The binder covers a patch of an archaeal PLD phosphodiesterase domain-containing protein that is built mostly of loops, with charged and polar side chains scattered among a few hydrophobic ones.

Target sequence: MKINPNIESAVQKYIQEYMVVNATCSIKELIRNYQTTVPTTEAELRNAISNALRTGNLQIIEKKPSWDESKVRILRPFLINNSDDKISIVISRPRLKELSLGGIENRNKQIDSIDCFREIITSANKILRICSPFIQKNVLSDDAFPDFKQLIIDALERNVEIRLLSRELFQTRGDEVRWIIDIAEYVDKNEKLKIVDYHLLSEQGGIFSSTHAKLLIADYDLAYVGSAELRRNSLVANFEVGCMLRGDIVVGICEVFDSMFVQGRVWQ

Starting binder, a helical minibinder of 69 residues: MTPEELQARNDESYREAKALARELLHKRNPDGFGDDPDDDDAASDLLEDLFAQHGGDAEAVIARLESLL

Predicted complex (target, then binder):
Amino acid sequence: MKINPNIESAVQKYIQEYMVVNATCSIKELIRNYQTTVPTTEAELRNAISNALRTGNLQIIEKKPSWDESKVRILRPFLINNSDDKISIVISRPRLKELSLGGIENRNKQIDSIDCFREIITSANKILRICSPFIQKNVLSDDAFPDFKQLIIDALERNVEIRLLSRELFQTRGDEVRWIIDIAEYVDKNEKLKIVDYHLLSEQGGIFSSTHAKLLIADYDLAYVGSAELRRNSLVANFEVGCMLRGDIVVGICEVFDSMFVQGRVWQ
Amino acid sequence: MTPEELQARNDESYREAKALARELLHKRNPDGFGDDPDDDDAASDLLEDLFAQHGGDAEAVIARLESLL
Repeated sequence: MKINPNIESAVQKYIQEYMVVNATCSIKELIRNYQTTVPTTEAELRNAISNALRTGNLQIIEKKPSWDESKVRILRPFLINNSDDKISIVISRPRLKELSLGGIENRNKQIDSIDCFREIITSANKILRICSPFIQKNVLSDDAFPDFKQLIIDALERNVEIRLLSRELFQTRGDEVRWIIDIAEYVDKNEKLKIVDYHLLSEQGGIFSSTHAKLLIADYDLAYVGSAELRRNSLVANFEVGCMLRGDIVVGICEVFDSMFVQGRVWQ
Repeated sequence: MTPEELQARNDESYREAKALARELLHKRNPDGFGDDPDDDDAASDLLEDLFAQHGGDAEAVIARLESLL
């Protein structure tokens, strides 16, 4: 990487936009027609084009004796973010080193699931929505997320309303959430905790509707959406993949959560 | 039967079905199943499949599980 990331992103956006209109062009044409609000030297522009060829986003289709007279096309589109909304990749990795190496070269661009969950819980000022169909109290294990208990205490003491949605609480899993009820009693904030079971049985006793969603949502502007449950194995044993989302897109996730929450059986 | 009594019966039927599903999974993998916290998820996944196969009939699912044990 020889280039400021802001400059490289601006050049990539320019190339993508230019070549939607001009399916092929010379490198010289790309350089000559470059216009952006990000100040860029010709050397930086040439380096960004060279990087795009190296990564396989651009392909030379007609080689010329002079490099910049060679013709190119887009082989693989650049990934361009065109929104003020922010998305971060959230990963759990197995602690067993030999299993954990996939994609590790990019770990500085990834958020660990525990760090993501800590940020979301800490950020909540009004409502914290938690959907974890298979929440387990072993999430509190010393090698997983032991400070989760204190984070919930702190949220309740800030008068944050906590809405917890899980499944099978009436059937087999009620004990997995007992510690949260005990905390709310300990800090005298029972009225701020609401727990709902979204595991609806038909009159014949079968499953009418349930959920597999895993969500953690602070207020209306910060959310986790992914595969990780609030349980030890989702944090320390498995690969889990998700996103941390910021901005207006989170409102739609709140609406889905609220639909399940309203329709579920009140546990507490 | 009141709605509350029906819910309680259905909760108990689900608990029974899940206990049988866990027993079946343990029988099929006696060295691995039963001690891992994720084994509860496997039992729930099996029940989702069985309920789908039997039109959401808990008695039919229980009978099916009993026949496999």

Every structure and outcome here is computed, with nothing measured in the lab. Each design is compared with the baseline, meaning the best design so far. All edits are in the binder, and residues numbered above 100 belong to the target.

## Asp11Glu

Asp11, in the binder's first helix, hydrogen-bonds to the target's Gln171 and forms a salt bridge with Arg265. Does Asp11Glu help or harm predicted binding?

It harms it badly, and the binder can no longer be placed reliably. Glutamate keeps the charge but adds a carbon, so this site probably depends on aspartate's shorter reach.

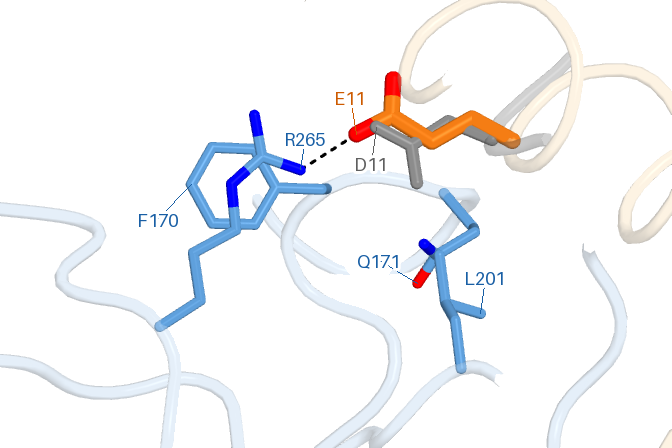
Asp11Glu near Phe170, Gln171, Leu201 and Arg265, with the old side chain gray, the new one orange and target residues blue. Dashes in these pictures mark polar contacts in a single prediction; only those that persist from model to model count as bonds in the text.

## Leu6Arg and Ala42Lys

Leu6, in the first helix, rests against the target's Glu203, while Ala42, in the second, has no lasting target contact. Do Leu6Arg and Ala42Lys give better predicted affinity than the baseline?

Yes, and both join the baseline. Arg6 still lies against Glu203, and Lys42 finds no steady partner. Added positive charge may suit Glu203 or temper this acidic binder's own charge, but the contacts don't explain the gain or assign it to either edit.

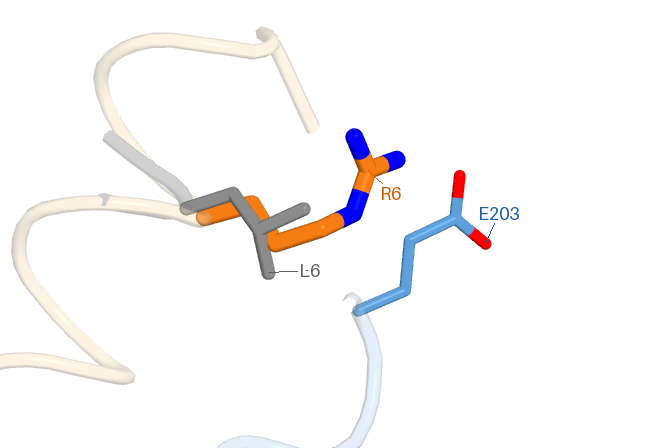
Leu6Arg beside the target's Glu203.

## Ala58Thr

Ala58, in the third helix, shares a backbone hydrogen bond with the target's Gln204 and touches Gly205. With Ala58Thr, would the binder be expected to hold on more firmly?

No, about as firmly as before, so alanine stays. Threonine hydrogen-bonds to the backbone of Gln204, Gly205 and Gly206, but these bonds may only repay the cost of displacing water.

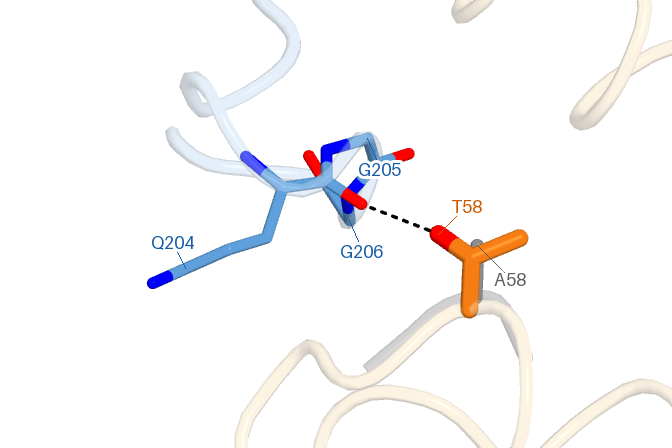
Ala58Thr beside the target's Gln204, Gly205 and Gly206.

## Asp38Leu and Ser44Asn

In the second helix, Asp38 forms a salt bridge with the target's Arg231 and hydrogen-bonds to Gln136 and Asn233. Ser44 touches Phe134 and hydrogen-bonds to Glu168. Do Asp38Leu and Ser44Asn make a weaker binder?

Yes, it is predicted to be far weaker, with no trustworthy bound arrangement. Leucine cannot replace aspartate's polar bonds, and asparagine may crowd serine's spot. Either could be responsible.

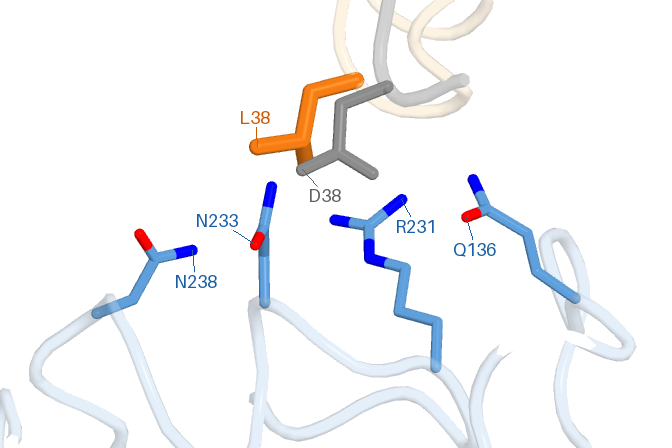
Asp38Leu overlaid on the baseline's pose, with the target's Gln136, Arg231, Asn233 and Asn238.

## Arg15Glu and Lys18Thr

From the first helix, Arg15 hydrogen-bonds to the target's backbone at Phe170 and Gln171, while Lys18 pairs with Glu168 and hydrogen-bonds to Thr172. Are Arg15Glu and Lys18Thr a help or a harm?

They do great harm to predicted binding, leaving the binder's position uncertain. Glutamate cannot donate hydrogen bonds as arginine does, and threonine cannot form lysine's salt bridge. Both losses plausibly matter, though this design cannot separate them.

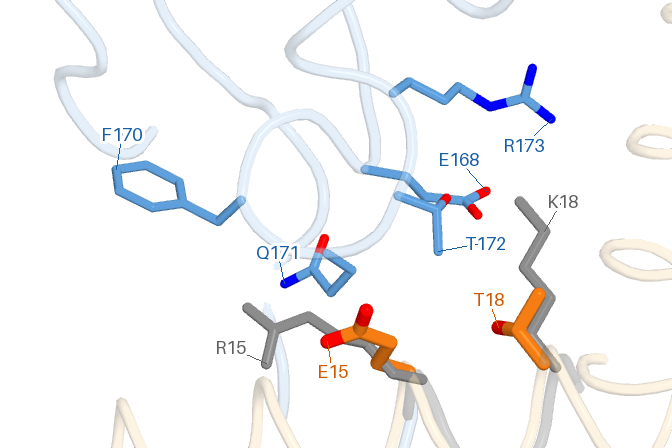
Arg15Glu and Lys18Thr near the target's Glu168, Phe170, Gln171 and Thr172.

## Tyr14Arg

Tyr14, in the first helix, nestles among the target's Glu168, Gln171, His199, Leu201 and Ile207, hydrogen-bonding to Glu168 and His199. Does Tyr14Arg improve on the baseline's affinity?

No, computed affinity is much poorer, and no dependable complex emerges. The pocket appears to need a flat ring with a polar tip, which flexible, charged arginine cannot imitate even with Glu168 nearby.

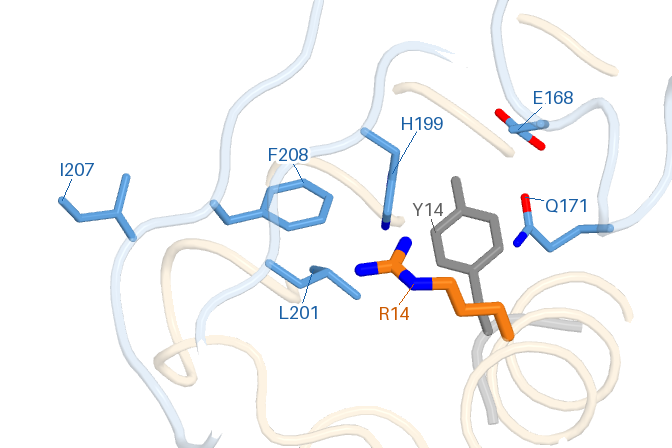
Tyr14Arg among the target's Glu168, Gln171, His199, Leu201 and Ile207.

## Arg15Leu and Asp45Thr

Arg15 bonds to the target's backbone at Phe170 and Gln171, whereas Asp45, in the second helix, only grazes His212. Would Arg15Leu with Asp45Thr give a firmer hold?

No, the modelled hold is far looser, with no clear placement for the binder. Leucine, like glutamate, gives up Arg15's hydrogen bonds, making that loss a natural suspect. Asp45Thr could still share the blame.

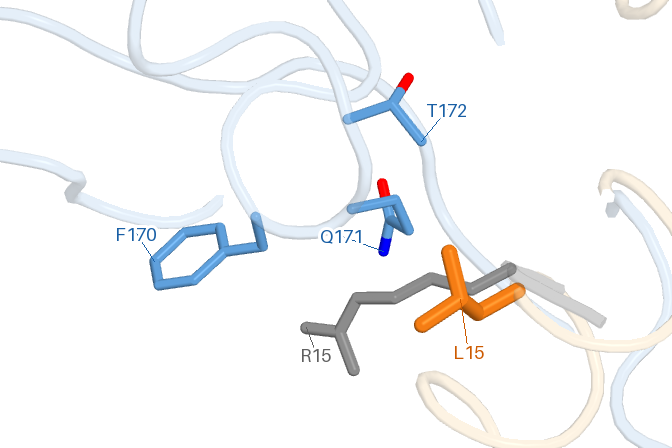
Arg15Leu beside the target's Phe170, Gln171 and Thr172.

## Asp40Val

Asp40, in the second helix, forms a salt bridge with the target's Arg173 but also sits near the like-charged Glu168. Does Asp40Val weaken binding?

Yes, predicted binding is weaker. Valine only brushes Phe134 and Gln136, and the binder's Asp38 loses its hydrogen bond to Gln136. The salt bridge seems to be worth more than relief from the neighbouring negative charge.

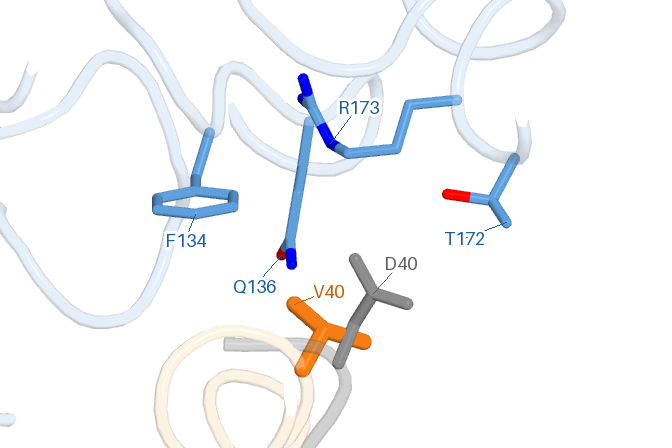
Asp40Val with the target's Phe134, Gln136, Thr172 and Arg173.

## Gly56Ala

Gly56, in the loop before the third helix, makes a backbone hydrogen bond with the target's Gly206. Does Gly56Ala help or hurt?

It helps predicted binding and enters the baseline. Ala56 keeps that bond, settles against Gly206 and hydrogen-bonds through its backbone to Ser202, while the binder's Asp57 now meets Gln204. Alanine is less flexible than glycine and may steady the loop in a shape that fits.

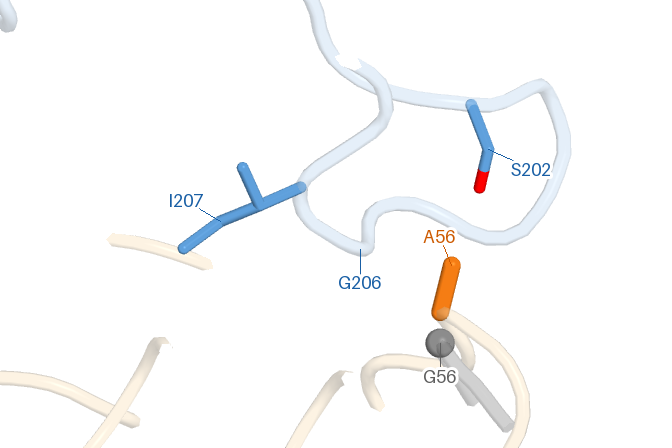
Gly56Ala beside the target's Ser202, Gly206 and Ile207.

## Asn10Arg and Ala56Tyr

Asn10, in the first helix, hydrogen-bonds to the target's backbone at Ser202 and Glu203 and touches Gly205. Ala56 holds the same target loop at Ser202 and Gly206. Do Asn10Arg and Ala56Tyr raise affinity?

No, predicted affinity falls sharply. Arg10 lies against Leu201, Glu203 and Gly205 without asparagine's hydrogen bonds. Tyr56 keeps the backbone bonds and reaches Ile207 and Phe208, but the binder's Tyr14 loses its bond to His199 and its contact with Leu201. Extra bulk from either edit may disturb the seating of the first helix.

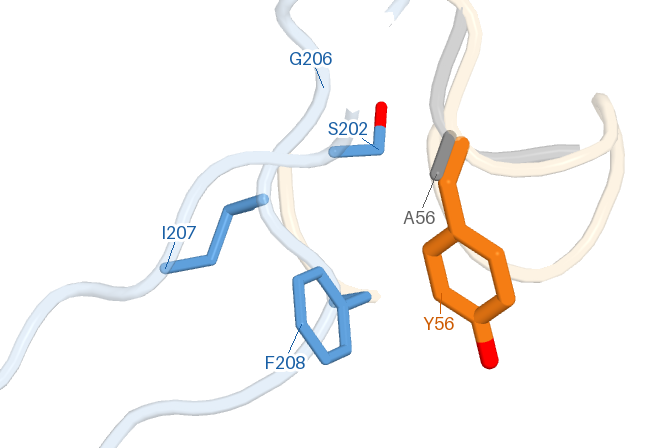
Ala56Tyr with the target's Ser202, Gly206, Ile207 and Phe208.

## Glu48Ile

Glu48, in the second helix, forms a salt bridge with the target's Arg167 and hydrogen-bonds to His212. Would a binder carrying Glu48Ile grip more firmly?

No, the computed grip is less firm. Isoleucine leans on Ile207, and the binder's Lys18 gains contact with Thr172, but these apparently cannot make up for the lost polar bonds.

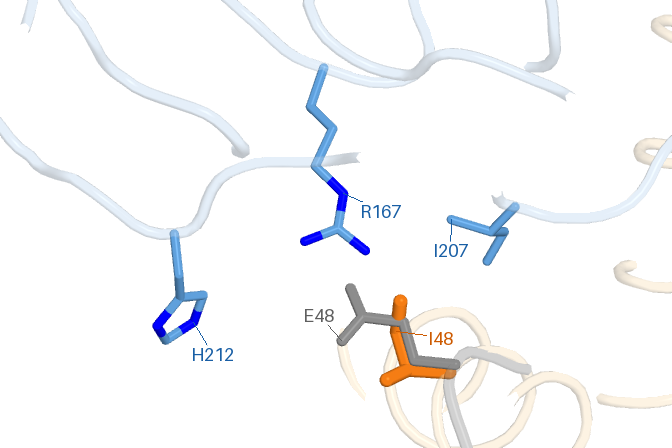
Glu48Ile near the target's Arg167, Ile207 and His212.

## Asp41Glu

Asp41, in the second helix, sits against the target's Phe134 and forms a salt bridge with Arg231. Is the binder weaker with Asp41Glu?

It is predicted to be stronger, in fact, and this becomes the baseline. Glu41 keeps both interactions, although it approaches the negatively charged Glu229. Its longer reach may improve the salt bridge's geometry, but the contacts alone don't account for the gain.

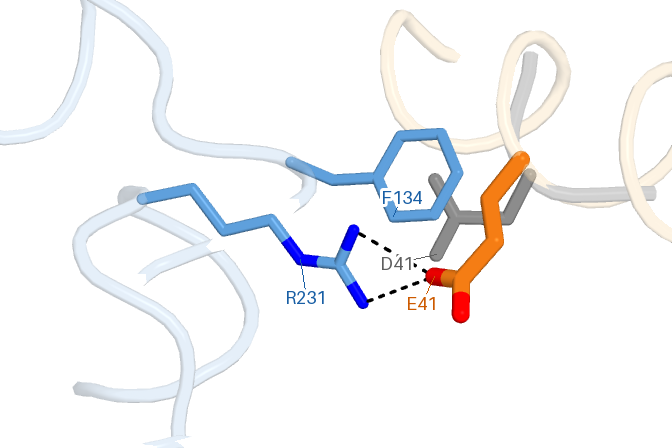
Asp41Glu beside the target's Phe134 and Arg231.

## Asp38Tyr

The binder's Asp38 pairs with the target's Arg231 and hydrogen-bonds to Gln136 and Asn233. Does Asp38Tyr help or harm?

It harms predicted binding severely. Tyrosine merely skims Arg231, Asn233 and Asn238, and the binder's Asp36 loses its hydrogen bond to Asn233. A large, neutral ring probably both removes the charge pairing and disrupts the surrounding network.

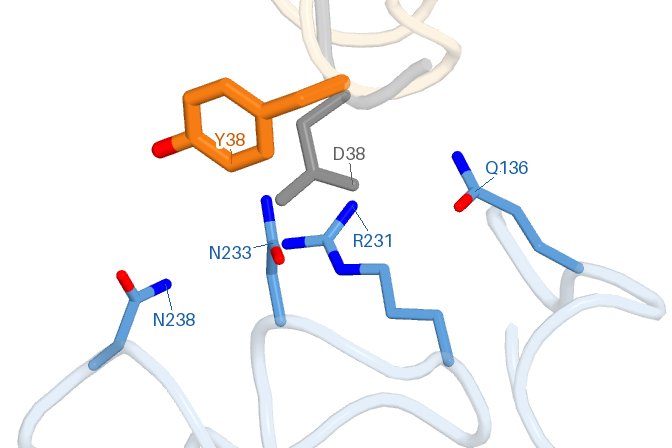
Asp38Tyr with the target's Gln136, Arg231, Asn233 and Asn238.

## Asp38Thr

The baseline still has Asp38 bonded to Gln136, Arg231 and Asn233. Does Asp38Thr offer better affinity?

No, modelled affinity is poorer, though the drop is smaller than with tyrosine. Threonine stays against Asn233 but lacks aspartate's salt bridge and hydrogen bonds. Small size seems to limit the damage without replacing the charge.

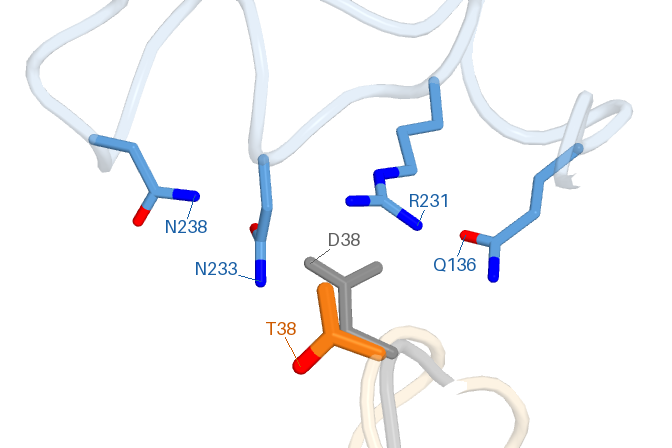
Asp38Thr with the target's Gln136, Arg231, Asn233 and Asn238.

## Arg6Leu

In the current baseline, Arg6 makes only glancing contact with the target's Glu203. Would Arg6Leu, which restores the starting residue, tighten the hold?

No, the predicted hold is about the same, so arginine stays. Leucine touches Glu203 just as lightly. This hints that Ala42Lys mattered more in the earlier pair, although the baseline has changed since then.

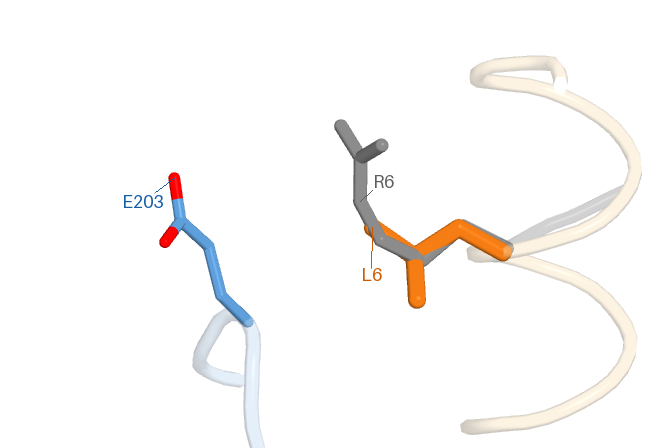
Arg6Leu beside the target's Glu203.

## What this target wants

The best design carries Leu6Arg, Asp41Glu, Ala42Lys and Gly56Ala, and is predicted to bind far better than the start.

Its sequence: MTPEERQARNDESYREAKALARELLHKRNPDGFGDDPDDDEKASDLLEDLFAQHGADAEAVIARLESLL

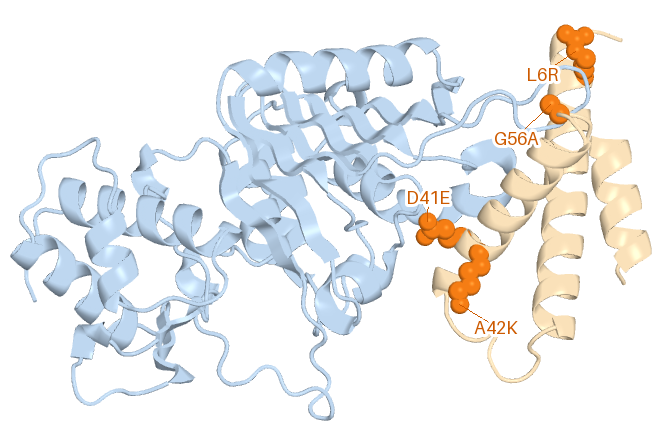
The whole final complex, with the target pale blue, the binder pale orange and side chains that differ from the start as orange spheres.

On the binder's first helix, the predictions favor a short acid at position 11 for the target's Arg265 and Gln171, and tyrosine at 14 for the pocket around His199. Asn10, Arg15 and Lys18 look worth keeping as hydrogen-bond donors, although they are only ever changed in paired edits.

On the second helix, they favor acids facing the target's arginines: Asp38 and Glu41 for Arg231, Asp40 for Arg173, and Glu48 for Arg167. Length matters as well as charge, since glutamate is preferred at 41 and aspartate at 11. Alanine suits the loop at 56, while positions 6 and 58 tolerate the alternatives tried.

The predictions argue against trading those acids for neutral side chains, replacing Tyr14's ring with arginine, or adding bulk at 10 and 56 together.